The starting design is a 120-residue nanobody that sits against helices and loops of its target, a response regulatory domain-containing protein.

The nanobody's sequence: DVQLVESGGGLVQAGGSLRLSCAASGFTVNSYRMYWGRQAPGKGREWVSGISRGGFFFAYASSVKGRFTISRDNAKNTLYLQMNNLKPEDTALYYCAKDEDYNFSDDDYWGQGTQVTVSS

The target's sequence: MAKVMVVDDAYSDLQVMESILRSAGHEVVTYLDGEHLEEKIVVERPDVLLLDIVMPKRNGFDVLRGLRKDQRTKQTHVVVVSSKNQESDRLWGLKQGADEYLPKPFTAEQLLTAVRRFAR

In silico complex, binder last:
Amino acid sequence: MAKVMVVDDAYSDLQVMESILRSAGHEVVTYLDGEHLEEKIVVERPDVLLLDIVMPKRNGFDVLRGLRKDQRTKQTHVVVVSSKNQESDRLWGLKQGADEYLPKPFTAEQLLTAVRRFAR
Amino acid sequence: DVQLVESGGGLVQAGGSLRLSCAASGFTVNSYRMYWGRQAPGKGREWVSGISRGGFFFAYASSVKGRFTISRDNAKNTLYLQMNNLKPEDTALYYCAKDEDYNFSDDDYWGQGTQVTVSS
């Protein structure tokens, strides 16, 4: 059981992830963008953040870098979710501080496995 | 306090293999992102390979990908680097590091290093 924060600008993707996670008994909060994410994390105190990298307004790697520079969010567990899966994208994700990389498309089991690694 | 002790270096002929170890104390290796770096004489430090704190996500510099394998034994609190098909250009002082600020910088804690020398 975990509290999962999901950030993805695609509403349909958010709905799919939220449905899978809630059906497995997780608490879920969702956001359509990464604006003010540090403050949201401080308030919600999620066990894990699922962060979509491909967002039109803001690069998700820039968001991740910001989280790692802020002492309040530096230790937040982050799973990067992305349709980009080239080796250079994965290397950049690790360098920016991702704890896991979940390529799209993913199965329900792949999503739940990634989240379970950070659940209590 | 934090201490990192590298071992397993030595003189090896090109095409050979070595396994480096990094014994950690003062922290648990699964709580931090860790990496191997190297420094050839007269050159700056080069990032070689990293592992996420969860241990599920690895990355390699392009110059070593396919030849080097990073791994970790949480029970022994030890990080490893298996180096195969060694080349003279791999000659360097190899060190492990604990990444404090997600920037792979000189501010990280790192050991004294273990020398790897690859003869042609």

All structures and outcomes here are computational predictions, and none comes from an assay. Residues are numbered sequentially along each chain, not by an antibody scheme.

In the binder's CDR2, Ser52 hydrogen-bonds to the backbone of target Asp99, and Arg53 forms a salt bridge with that aspartate while reaching the target's Gln75 to His77 loop. Binder Phe56 rests on target Arg117, and binder Phe57 covers a patch that includes target Arg90, Leu94 and Tyr101. The binder's Arg33, Trp47, Ala59 and Phe104 gather around the target helix carrying Leu91, Leu94 and Lys95, while its Tyr102 lies against target Arg68, Lys74 and Gly97. Salt bridges also join binder Lys65 to target Glu87 and binder Asp101 to target Lys74.

Each round makes a mutation in the binder and compares the result with the parent, the best design so far.

Round 1 makes Arg33Met in CDR1, and the variant ranks far higher, becoming the parent. The arginine lies against target Leu94 and hydrogen-bonds to the backbone of Leu94 and Lys95. Methionine keeps only the Leu94 contact, and binder Tyr102 also leaves target Lys74. A flexible, uncharged side chain may suit the leucine's surroundings better, since partly burying a charge can cost more than hydrogen bonds repay.

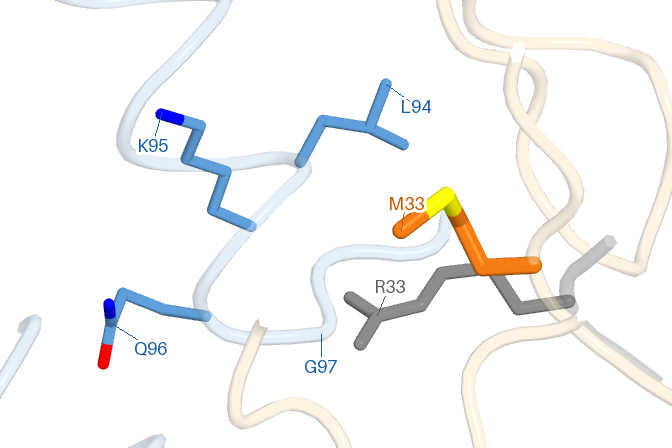
Arg33Met beside target Leu94 and Lys95, with the old side chain gray, the new one orange and target residues blue. The close-ups each come from a single predicted structure, whose polar contacts are dashed; only those that persist from model to model count as bonds in the text.

Round 2, Phe57Ser in CDR2, is predicted to be severely damaging. The parent's ring spreads over target Arg90, Leu94 and the stretch from Ala98 to Tyr101. With serine, the nanobody cannot be placed reliably, probably because a small polar group leaves this broad surface uncovered.

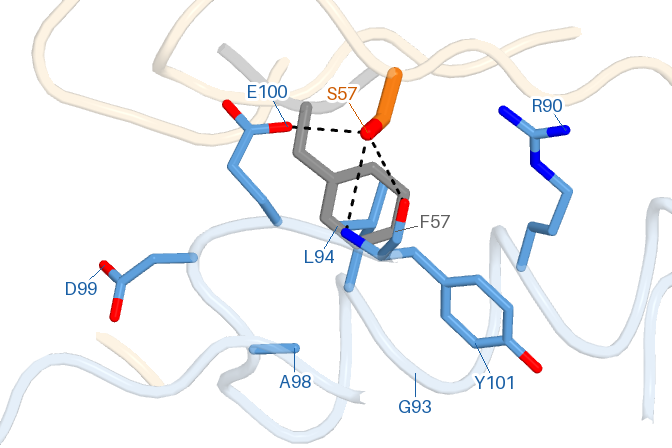
Phe57Ser with target Arg90, Leu94 and Ala98 to Tyr101.

Next door, Phe56Gly in round 3 ranks far lower. Phenylalanine leans on target Arg117, whereas glycine only grazes that residue and target Glu100. An aromatic face is a good partner for arginine, and glycine may also loosen the CDR2 loop.

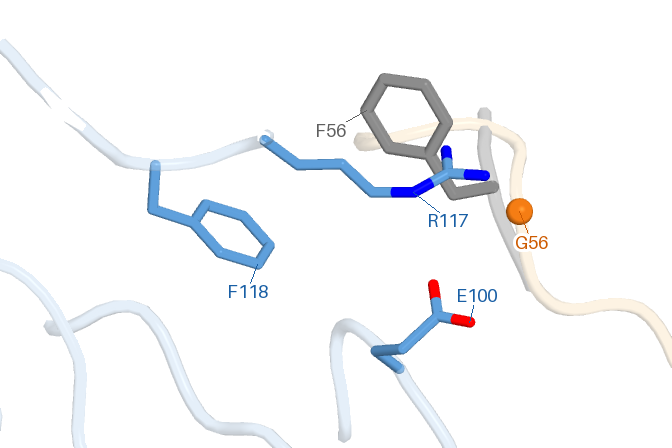
Phe56Gly near target Glu100, Arg117 and Phe118.

Round 4 tries Arg53Gly, also in CDR2, and predicted affinity is much lower. Despite the like charge of target Arg68 nearby, the binder's arginine pairs with target Asp99 and hydrogen-bonds to the Gln75 side chain and the backbone of Gln75 and Thr76. Glycine can supply none of this, and no dependable binding arrangement emerges.

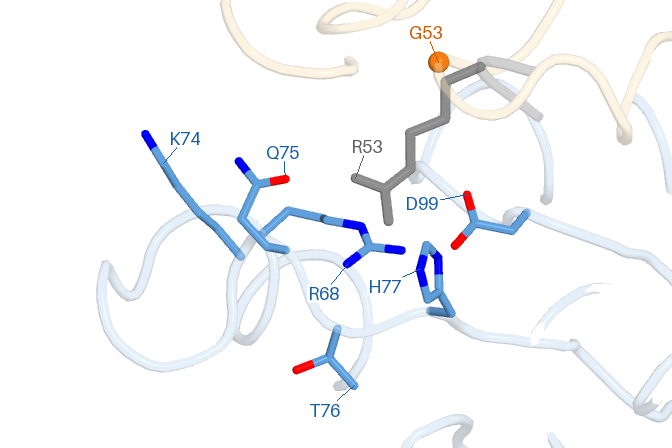
Arg53Gly with target Arg68, Lys74 to His77 and Asp99.

Arg53Glu, in round 5, is expected to reduce affinity sharply. The variant's placement is uncertain, so the explanation must come from the parent. There, a glutamate would face the negative charge of target Asp99 and could not donate the arginine's hydrogen bonds to the neighboring loop.

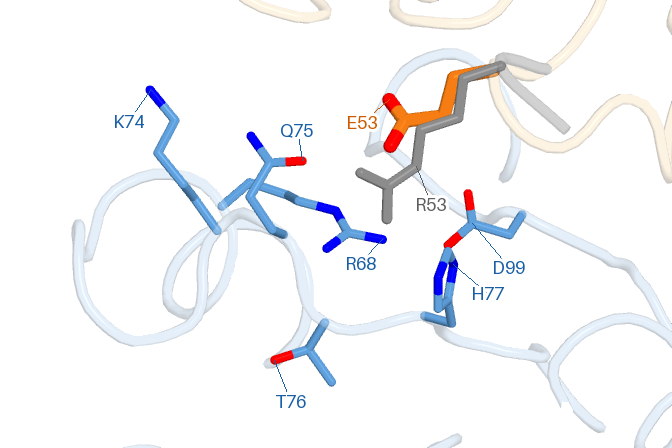
Arg53Glu laid onto the parent's pose, with target Arg68, Gln75, Thr76 and Asp99.

In round 6, Arg53Ser ranks far below the parent, again without a trustworthy model of the complex. Serine can hydrogen-bond, but it is neutral and presumably too short to link target Asp99 with Gln75 and Thr76. Polarity alone does not seem to be enough.

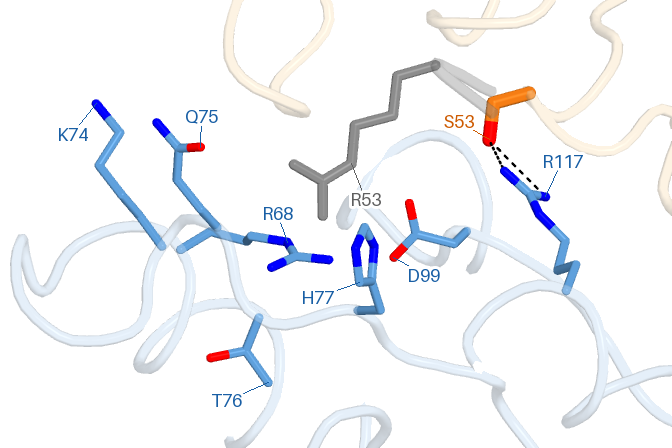
Arg53Ser amid target Arg68, Gln75, Thr76, Asp99 and Arg117.

Round 7 moves to CDR3 with Tyr102Gly, which ranks lower. The tyrosine lies against target Arg68 and Gly97, while glycine merely brushes target Lys95 and Gln96. The likely cost is the surface that the ring covers.

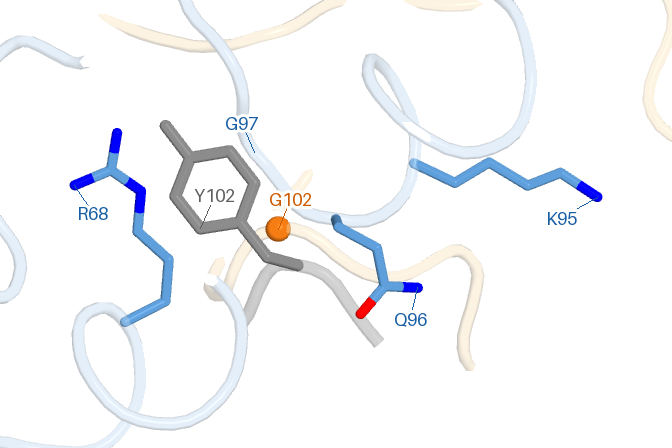
Tyr102Gly with target Arg68, Lys95, Gln96 and Gly97.

Gly50Trp, the CDR2 mutation of round 8, is predicted to be highly damaging. The glycine makes only glancing contact with target Leu94, which might look like room to fill. Yet the tryptophan variant finds no convincing position on the target, suggesting that the lack of a side chain is what lets the helix come close.

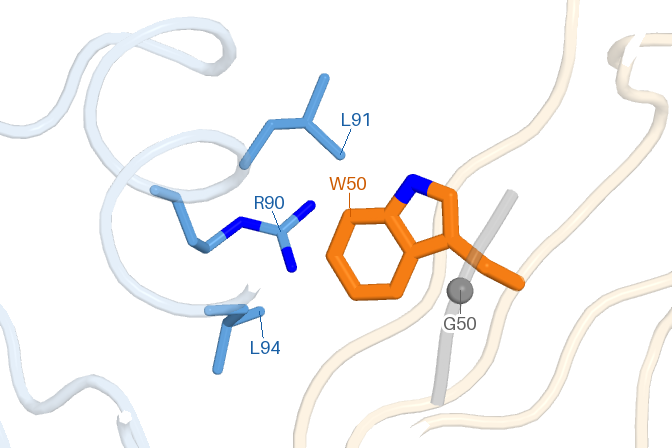
Gly50Trp facing target Arg90, Leu91 and Leu94.

Round 9 introduces Phe58Asp in CDR2. Predicted affinity is higher, and the mutation joins Met33 in the parent. Both residues hydrogen-bond to target Arg90 through their own backbone, while neighboring binder Ala59 shifts its contact from target Leu94 to Arg90. A negative charge in the vicinity of that arginine may help, but no salt bridge appears, and the contacts do not clearly explain the gain.

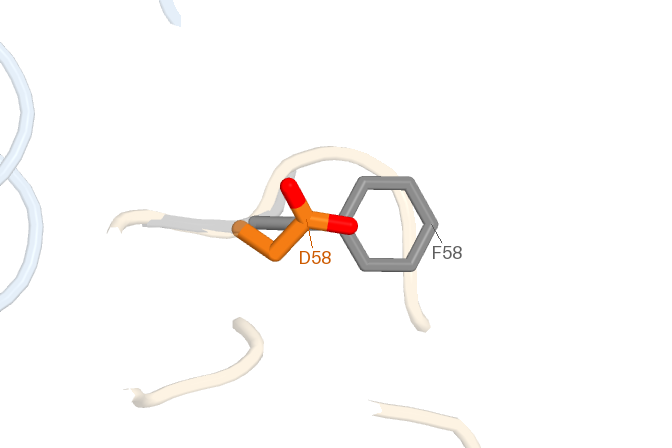
Phe58Asp, with no target residue close enough to be drawn.

Round 10 applies Tyr102Gly to this new parent, and it is again expected to reduce affinity. The ring's packing against target Arg68 and Gly97 gives way to faint contacts with those residues, Lys95 and Gln96. The change in CDR2 apparently does not make this part of CDR3 dispensable.

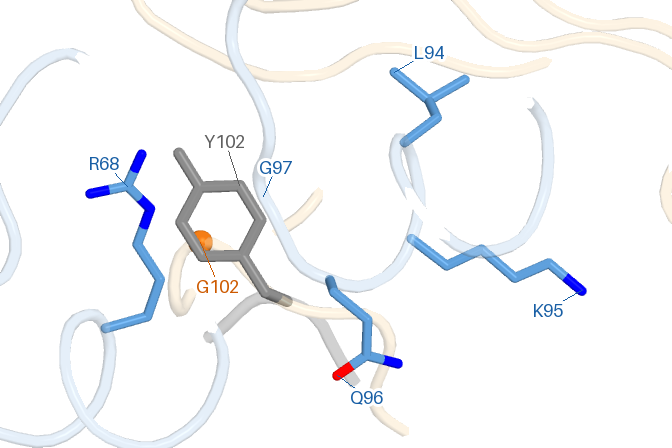
Tyr102Gly beside target Arg68 and Leu94 to Gly97.

With Phe56Glu, round 11 yields a design that ranks far lower. In this parent the ring touches target Arg117 and Phe118. Glutamate gains a salt bridge to Arg117, but it loses Phe118 and sits near the like charge of target Glu100. Elsewhere, binder Arg53 no longer packs against target Asp99, among other shifts. Together with the glycine result, this suggests that nonpolar surface is worth more here than a charge pair.

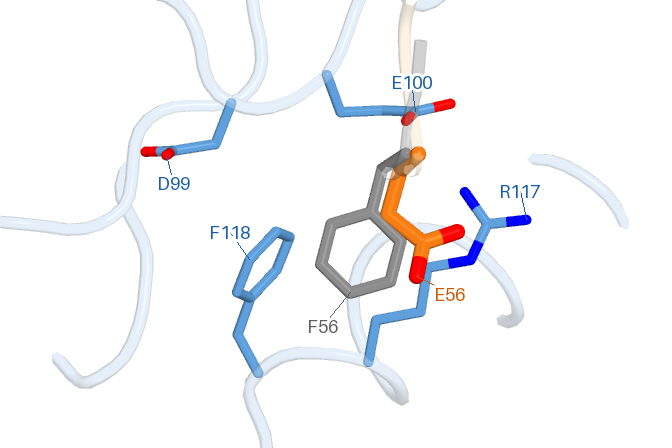
Phe56Glu with target Asp99, Glu100, Arg117 and Phe118.

Round 12 tests Met33Trp, and predicted affinity falls. Methionine touches only target Leu94, whereas tryptophan also reaches Gly97, Ala98 and Asp99 and hydrogen-bonds to the Ala98 backbone. These added contacts do not account for the outcome. Binder Ala59 loses touch with target Arg90, so the bulky ring may disturb the fit nearby.

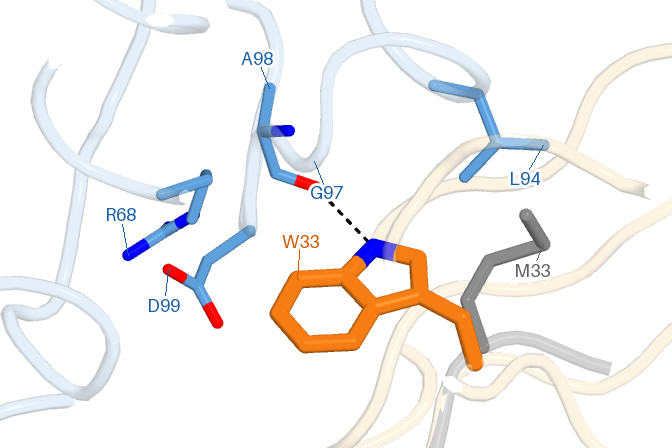
Met33Trp among target Arg68, Leu94, Gly97, Ala98 and Asp99.

Arg53Lys in round 13 ranks lower, though by less than the earlier replacements at this position. Lysine preserves the salt bridge to target Asp99 and remains near target Arg68, but the hydrogen bonds to Gln75 and Thr76 disappear. Positive charge seems to do part of the job, with arginine's branched guanidinium group needed to hold the loop as well.

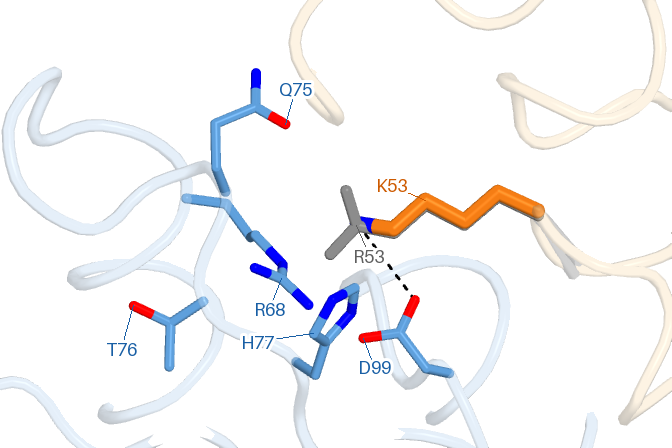
Arg53Lys with target Arg68, Gln75 to His77 and Asp99.

Round 14, Arg53Gln, is predicted to be strongly damaging. Glutamine still touches target Asp99 and hydrogen-bonds to it, but has neither the salt bridge nor the bonds to the loop. Set beside lysine, it suggests that the charge matters in its own right, even with target Arg68 close by.

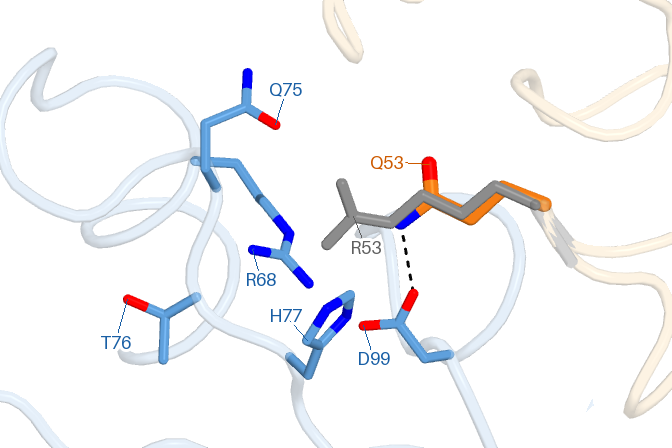
Arg53Gln near target Arg68, Gln75, Thr76 and Asp99.

In round 15, Asn103Gly in CDR3 is predicted to be advantageous, and it is carried forward with Met33 and Asp58. The asparagine has no lasting contact with the target, and glycine only skims target Arg65. The notable change is in binder Phe104, which leaves target Lys95 for Arg68 and Lys69. Glycine permits backbone angles that other residues resist, so it may let the loop settle the adjacent ring on a different helix.

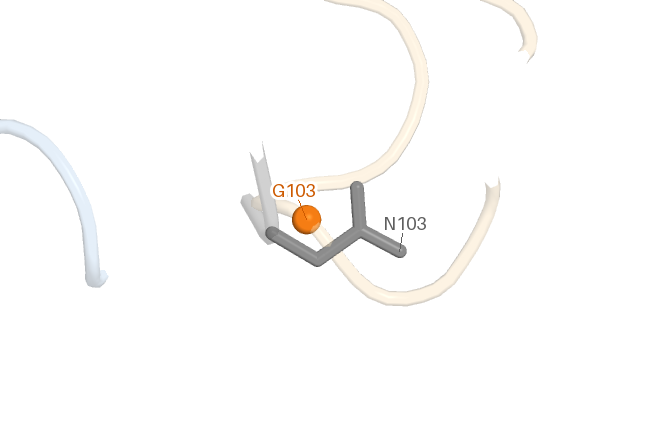
Asn103Gly, with no target residue within drawing distance.

Asp58Glu in round 16 is predicted to be tolerated, ranking about level with the parent, which keeps its aspartate. The hydrogen bond from this position's backbone to target Arg90 persists. A main-chain contact would plausibly be indifferent to a slightly longer acidic side chain.

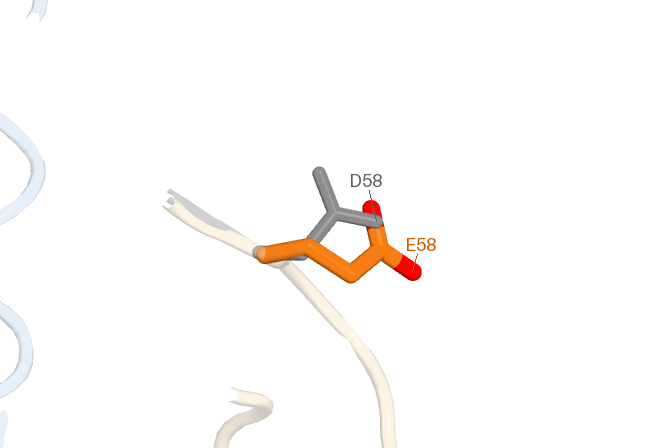
Asp58Glu, with no target residue near enough to appear.

Round 17 makes Tyr102Gly next to the new Gly103, and the variant ranks far lower. Contacts with target Arg68, Gln96 and Gly97 are replaced by a light touch on Lys95. The losses also spread: binder Asp101 gives up its salt bridge to target Lys74, binder Phe104 its contact with target Arg65, and binder Tyr60 its packing against target Glu87. Consecutive glycines may leave CDR3 too mobile, which would explain why the same mutation costs more in this parent.

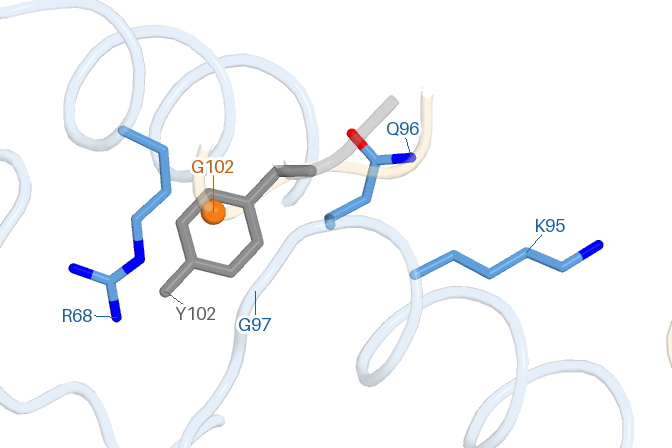
Tyr102Gly alongside target Arg68 and Lys95 to Gly97.

Round 18 brings Phe57Met, which leaves predicted affinity about the same, and the parent stays as it is. Methionine covers the same target residues as the ring: Arg90, Leu94 and Ala98 to Tyr101. Binder Phe56 additionally reaches target Glu100, and binder Ala59 reaches target Leu94. Given the serine result, the position appears to need hydrophobic bulk more than aromaticity.

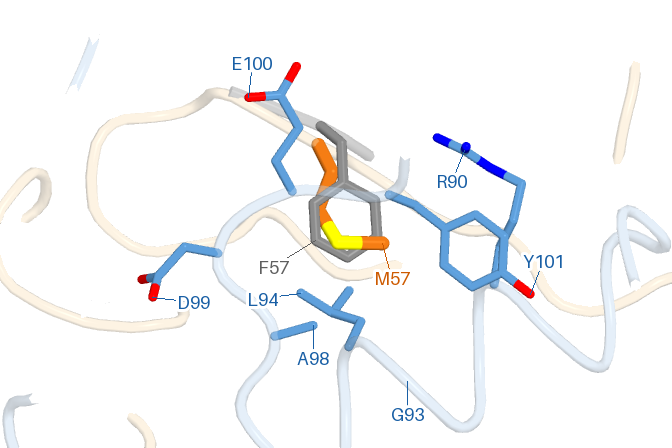
Phe57Met against target Arg90, Gly93, Leu94 and Ala98 to Tyr101.

Ala59Ser, in CDR2, ranks lower in round 19. Alanine nestles against target Arg90 and Leu91. Serine keeps Leu91 and adds a hydrogen bond to target Glu87, but loses Arg90, and binder Tyr60 stops packing against Glu87. The hydroxyl must shed water to sit here, and its new bond probably fails to repay that cost and the lost packing.

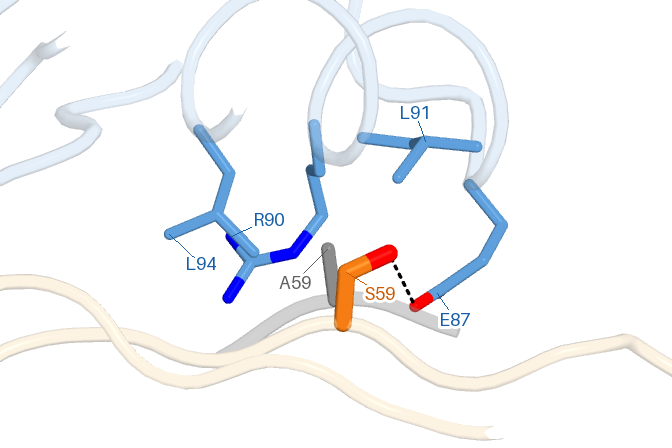
Ala59Ser with target Glu87, Arg90, Leu91 and Leu94.

The best design of the series is Arg33Met + Phe58Asp + Asn103Gly, which ranks far higher than the start and has a confidently predicted interface.

Its sequence: DVQLVESGGGLVQAGGSLRLSCAASGFTVNSYMMYWGRQAPGKGREWVSGISRGGFFDAYASSVKGRFTISRDNAKNTLYLQMNNLKPEDTALYYCAKDEDYGFSDDDYWGQGTQVTVSS

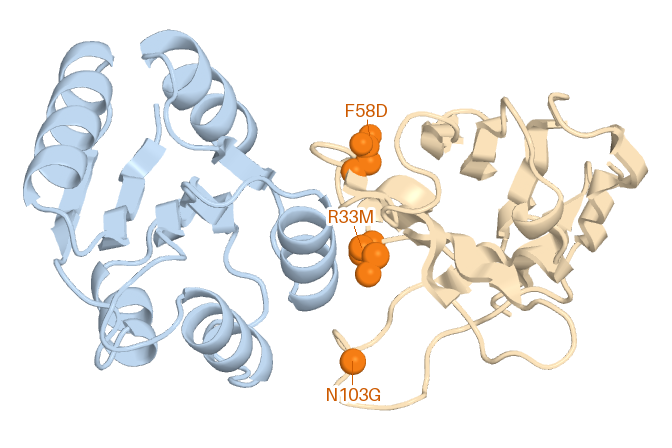
The whole final complex, with the target pale blue, the binder pale orange and the side chains that differ from the start as orange spheres.

Against this target, the predictions favor an interface centered on the binder's CDR2. Position 53 does best with arginine, which both pairs with target Asp99 and hydrogen-bonds to target Gln75 and Thr76. Position 56 favors phenylalanine against target Arg117 and Phe118, and position 57 needs a large hydrophobic side chain, phenylalanine or methionine, over the patch around target Leu94 and Tyr101. Along the target helix bearing Arg90, Leu91 and Leu94, the preferred binder residues are methionine at 33, glycine at 50, either acidic residue at 58 and alanine at 59. In CDR3, the predictions favor Tyr102 against target Arg68, followed by a glycine that appears to let binder Phe104 reach the same helix.

The changes they disfavor are stripping the large side chains from binder positions 56, 57 or 102, replacing Arg53 even with lysine, and crowding positions 33 or 50 with tryptophan. Polar contacts bought at the expense of a nonpolar fit also fare poorly: arginine at 33, glutamate at 56 and serine at 59 each make a hydrogen bond or salt bridge, yet each gives lower predicted affinity than the nonpolar residue the best design carries there.